Designing a minibinder against PhnH

The binder covers a surface where a helix with exposed hydrophobic side chains meets loops carrying both nonpolar and charged residues. The target is alpha-D-ribose 1-methylphosphonate 5-triphosphate synthase subunit PhnH from Alphaproteobacteria, and the binder has 75 residues. All structures and outcomes here reflect a computer's prediction of the interface, not an experiment.

Target sequence: MQTAPHPDARERRDNASFHALMMALSRPGTVQELPEPGAGPIAAALLDRECRVYADDAALSGHLRQTGAALVPLAEADHLFVSLDSAAGVTALGAAQVGSFLYPDGGATVIAPARIGEGAHLTLTGPGIDGSVSLQLGGLDPSLWEARRRLCRYPEGIDLFFIDGARVIGLPRSTAVQEG

Starting binder: MAKREVSEESIQEVIDFYEEAGYSPTGEPVYADPDKRTAVLQFASEEGLSFVVIVFLDPDGDYVIKLIRRRRRRR

Predicted starting complex, target first:
Amino acid sequence: MQTAPHPDARERRDNASFHALMMALSRPGTVQELPEPGAGPIAAALLDRECRVYADDAALSGHLRQTGAALVPLAEADHLFVSLDSAAGVTALGAAQVGSFLYPDGGATVIAPARIGEGAHLTLTGPGIDGSVSLQLGGLDPSLWEARRRLCRYPEGIDLFFIDGARVIGLPRSTAVQEG
Amino acid sequence: MAKREVSEESIQEVIDFYEEAGYSPTGEPVYADPDKRTAVLQFASEEGLSFVVIVFLDPDGDYVIKLIRRRRRRR
């Protein structure tokens, strides 16, 4: 039987979630642990009534409404909860906000399911990485990487979190991805 | 000569930029790694918007990425 956390416990979980996300972006490609599985901990840590959010899953959209965030079309959102397992999903990502040179914080934060530790082999380089990081990510359409390269022209771009249960990997706009 | 770490000067420049924009630091800067190649700064506004700025070391200059943590409650 599930019980709701006490208010102090909820704040501690939100802080733990935010810390995991922060570390995932600070050390791209490293696996970080959320205190609970799924998109819920991420939404609780990042969203409130001033956020504009899009989700491609109807059940998740309903849950996200409980954060107070406004549900908006993808092109208007600052946070996207989307599946990137199809060419269509990746094509839709092309409309995401990427910010501007003067205001790169206008770029969207994207949360997508993936399978960490299986699938395509990737090599990551760039800021926050010592040399390179090799990893496998599955559940992602291969067209994602070219689409991402078009969106991410530093300081403009999007920042990605890939989630697999309670595990999360960050892929900030500054990271170069090589397939193979 | 390439930089070997994110400098206190770079951190202070980011602090100055966001303070000029009306935000206040809400904790001391923290390096995310022992080689100081990544620094994390936290900010909030009087309106309760909070966010983190991640400063990455780069040979041509530091990169800055902002991770928004929207306001929970104003005090």

At the start, binder V52 and V40 rest on target F18 and M22, while binder T38, I54 and F56 gather around target S26. Mutations always refer to the binder, and each step is compared with the best design so far.

1. Q: What do T38Y, V64A, L67V and R69A do together? Loop residue T38 rests on target S26. In the third strand, V64 grazes target Y154, R69 grazes target F18 and A45, and L67 has no steady partner. A: Predicted binding is weaker, and the starting design stays. The variant has no reliable placement. Tyrosine may crowd S26, or the smaller side chains may loosen the strand.

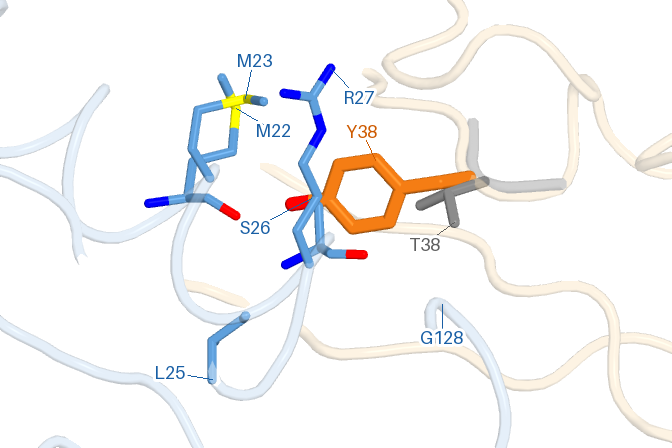
T38Y near target M22, S26 and R27, laid onto the earlier pose, with the old side chain gray, the new one orange and target residues blue. Dashes in these pictures mark polar contacts in a single prediction; the text goes by what most predictions agree on, which may be fewer bonds.

2. Q: How do E47P, V52A, Y63D and R72W fare? V52, in the second strand, lies against target F18. Y63 and R72 brush target Y154 and D48 respectively, and E47 has no lasting contact. A: The variant ranks lower and is set aside. Its position is uncertain, but reduced hydrophobic cover for F18 is one possible cause.

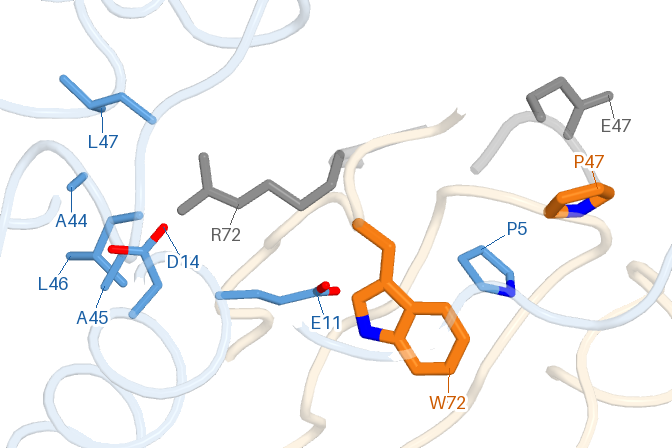
R72W and E47P, with target E11, D14, A45 and L46.

3. Q: What about L49A, F56G, I68L and R70Q? In the second strand, L49 has no steady partner and F56 leans on target S26 and P127. Third-strand I68 just reaches target L46, as loop residue R70 does target D48. A: The design comes out far ahead in the prediction, and all four mutations carry forward. The binder shifts, settling L68 among target F18, L21, M22, L25 and L46. Q70 hydrogen-bonds to target N15 and touches F18, while G56 only skims target P127 and G128. Removing the phenylalanine may let leucine reach this hydrophobic patch, though no mutation is tested alone.

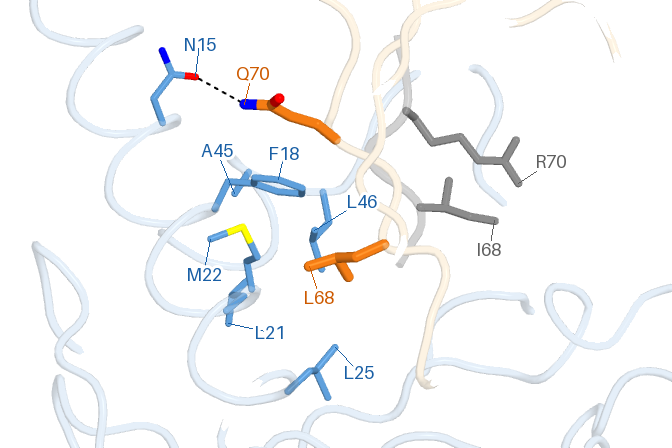
I68L and R70Q, with target N15, F18, L21, M22, L25 and L46.

4. Q: What follows from P34A, L68E, R71M and R74M? P34 grazes target R27, and L68 fills the hydrophobic patch. In the tail, R71 forms salt bridges with target E11 and D14, and R74 pairs with D14. A: The set is expected to reduce affinity sharply and is dropped. No dependable pose emerges. Burying a charge while removing salt bridges is plausibly costly.

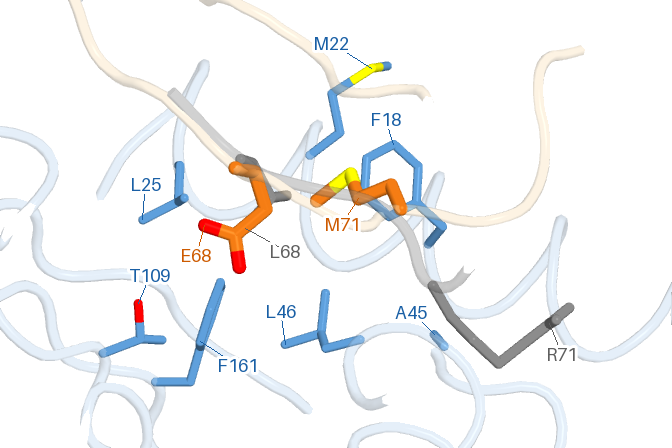
R71M and L68E, laid onto the earlier pose, with target F18, M22, L25, A45 and L46.

5. Q: How does the binder take I65H, L68F, R72D and R74A? I65 contacts target P127 and P172, and L68 sits in the patch. R72 and R74 form salt bridges with target E50 and D14 respectively. A: It ranks far lower, so the mutations are discarded. The prediction cannot place it with confidence. Aspartate could repel target D48 and E50, and phenylalanine may fit the patch poorly.

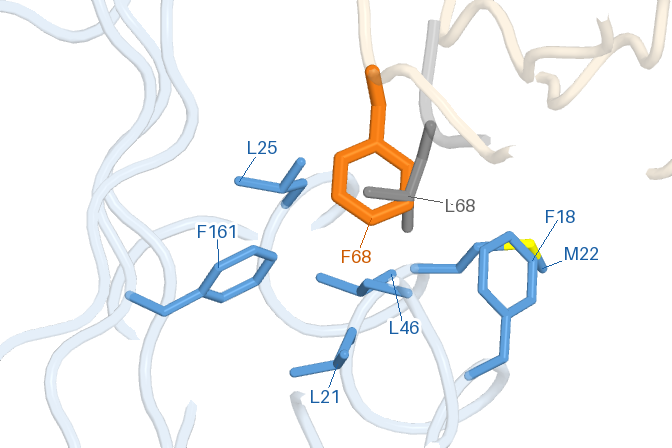
L68F, with target F18, L21, M22, L25, L46 and F161.

6. Q: What does I54S do alone? This second-strand isoleucine lies across target M22, L25 and S26. A: Predicted binding is much weaker, and I54 stays. No clear binding position remains. Small, polar serine probably cannot cover this greasy stretch of helix, and may also support the strand less well.

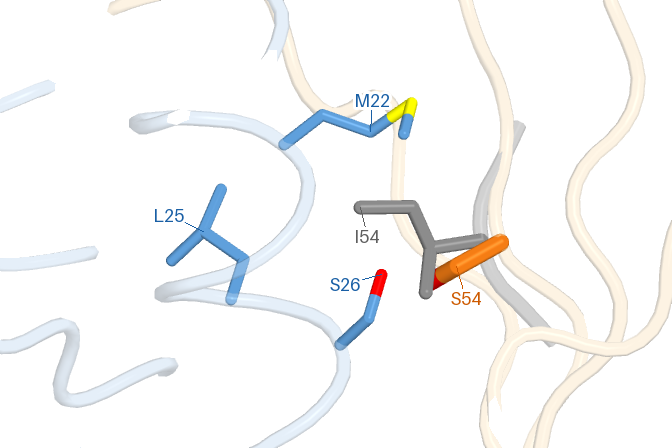
I54S, laid onto the earlier pose, with target M22, L25 and S26.

7. Q: And Y63L? The tyrosine, in the third strand, rests against target P127 and Y154. A: This mutation is expected to enhance affinity and is kept. Leucine touches the same residues, so the contacts do not explain the gain, although a smaller nonpolar group may fit more easily.

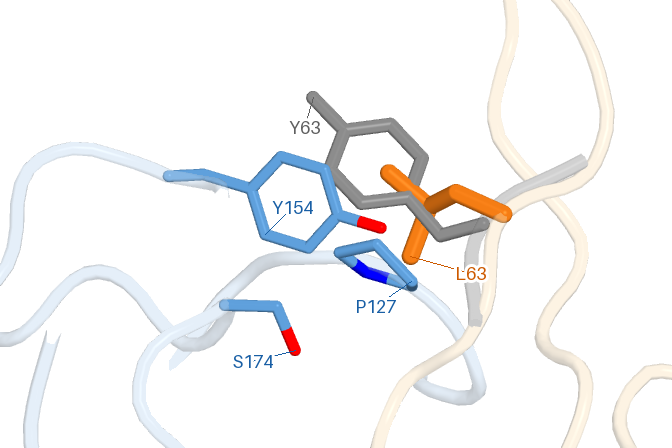
Y63L, with target P127, Y154 and S174.

8. Q: What happens with D33E? This loop aspartate lightly touches target R27. A: The variant falls far behind in the prediction, and D33 remains. Glutamate lies more fully against R27, while binder R37 loses contact with target G128. The loop may be disturbed, but these small changes hardly account for so large a drop.

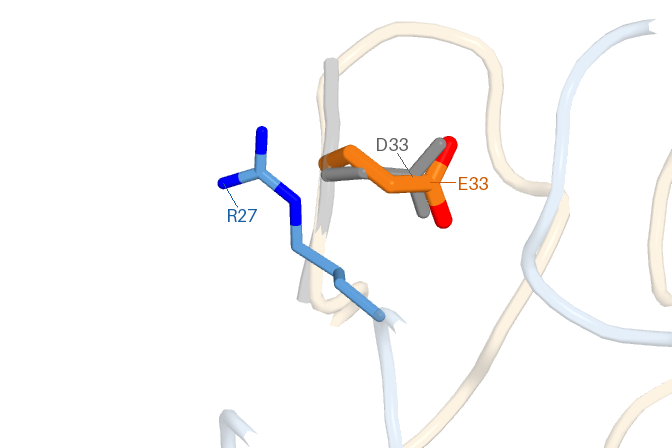
D33E, with target R27.

9. Q: What comes of T38H, I65Y and L68W? T38 hydrogen-bonds to the backbone of target S26, and I65 meets target P127 and P172. L68 occupies the patch, including target F161. A: The design ranks much lower and is not kept. Its pose is unresolved. Each mutation adds a bulky ring, so crowding is a reasonable guess.

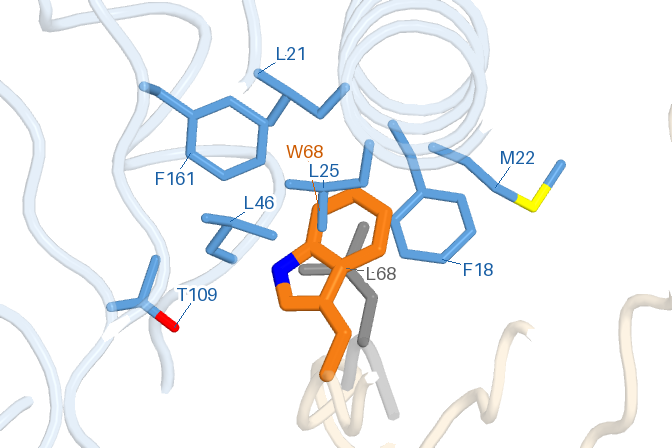
L68W, with target F18, L21, M22, L25, L46 and F161.

10. Q: What is the effect of R73V? This tail arginine forms a salt bridge with target E11. A: Predicted binding is about the same, and R73 is retained. Valine finds no steady partner, suggesting that this salt bridge contributes little.

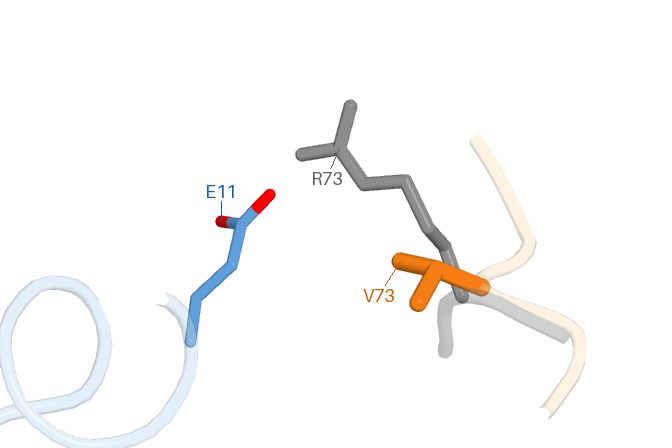
R73V, with target E11.

11. Q: How does R71K compare? R71 pairs with target E11 and D14, hydrogen-bonds to the backbone at target A44 and A45, and touches L46, L47 and D48. A: It comes out far behind in the prediction, so arginine stays. Lysine keeps the bonds to D14 and A44 but loses those to E11 and A45, and contacts rearrange elsewhere. Charge alone seems insufficient, perhaps because arginine's broad tip can engage more partners.

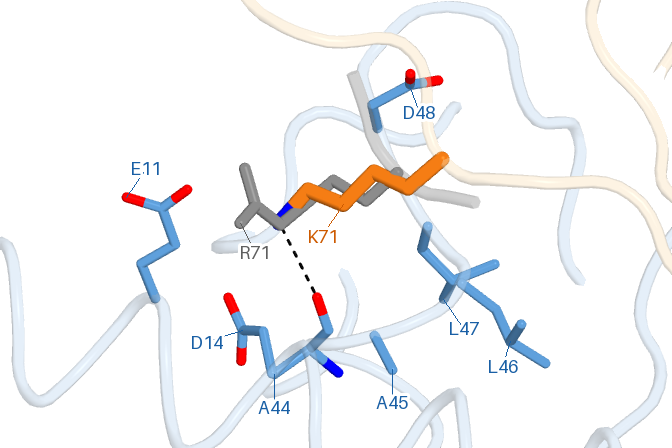
R71K, with target E11, D14, A44, A45, L46 and D48.

12. Q: Where do G56A, I65L and K66I lead? G56 skims target P127 and G128, and I65 contacts target P127 and P172. K66 forms a salt bridge with target D159 and a hydrogen bond to T109, but lies near the like-charged R173. A: Predicted binding is stronger, and all three carry forward. A56 rests on P127, and I66 on P172 and R173. L65 meets target F101 and makes a backbone hydrogen bond to Y154. Binder F17 and Y18 now reach F101, while binder L63 loses its contacts. Relieved repulsion and new hydrophobic contact may both help, though their shares are unknown.

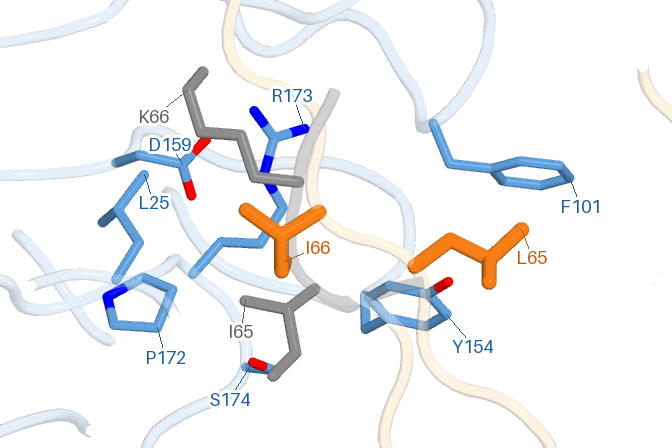
K66I and I65L, with target F101, Y154, D159, P172 and R173.

13. Q: What do Y23N, L57W, L67K and R69H bring? Y23 hydrogen-bonds to the backbone of target Y103, and L57 brushes target P127 and G128. L67 lies against target F101 and Y103, and R69 forms salt bridges with target D48 and E50. A: The group is expected to reduce affinity greatly and is dropped. N23 has no steady contact, K67 moves to target D105, and H69 keeps a hydrogen bond to D48 without the salt bridges. Binder F17 and Y18 also leave F101. Losing both aromatic contact and charge pairing probably matters.

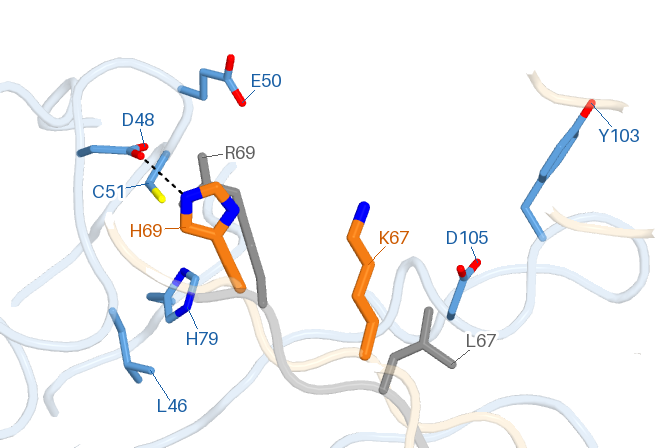
R69H and L67K, with target D48, E50, C51, Y103 and D105.

14. Q: How about A49K? This second-strand alanine lightly touches target E50 and Y103. A: The design ranks about level, and A49 stays. Lysine merely grazes E50, with no salt bridge. Binder F17 and Y23 lose contact with target F101 and Y103 respectively, at no evident cost.

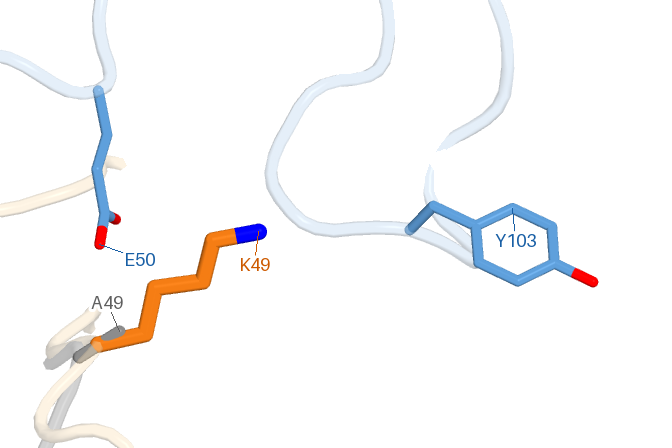
A49K, with target E50 and Y103.

15. Q: What results from L57V, D58E, L68Y and Q70Y? L57 and D58 brush target P127, L68 fills the patch, and Q70 hydrogen-bonds to target N15. A: Predicted binding is far weaker, and the set is left out. The binder shifts. Y68 gains a hydrogen bond to target H79 but loses F18, L21 and F161, while Y70 loses the bond to N15. The rings may be too large for the earlier fit.

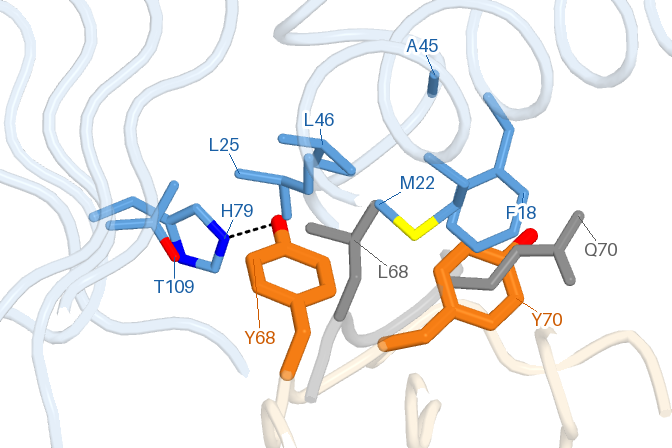
L68Y and Q70Y, with target F18, M22, L25, L46 and H79.

The best design overall comes from step 12 and ranks far above the start, with a confidently predicted interface. It carries L49A, F56A, Y63L, I65L, K66I, I68L and R70Q.

Final binder: MAKREVSEESIQEVIDFYEEAGYSPTGEPVYADPDKRTAVLQFASEEGASFVVIVALDPDGDLVLILLRQRRRRR

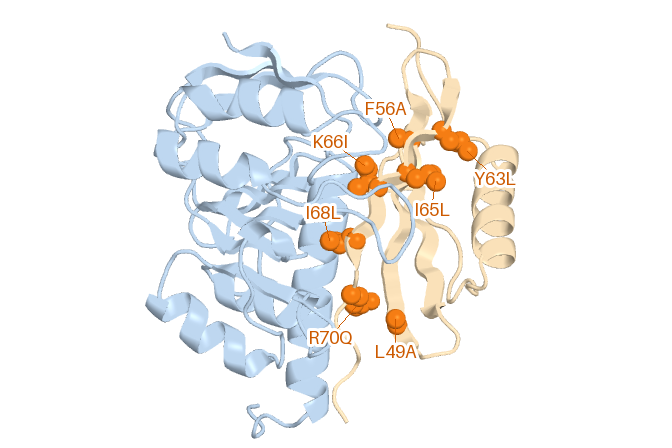
The final complex, with the target pale blue, the binder pale orange and side chains that differ from the start as orange spheres.

The predictions favor aliphatic side chains over the target's hydrophobic helix, chiefly binder I54 and L68. Every variant with a charge or ring at 68 ranks far lower, though always alongside other mutations. The preferred design also has a small residue at 56, nonpolar residues at 63 and 65 to 67 along the target's loops, and Q70 beside target N15.

Toward the target's acidic residues, the predictions favor arginine at binder 71 and, less certainly, at 69, 72 and 74. Positions 49 and 73 tolerate the substitutions tried. They argue against serine at 54, lysine at 71, glutamate at 33 and bulky rings in the hydrophobic patch.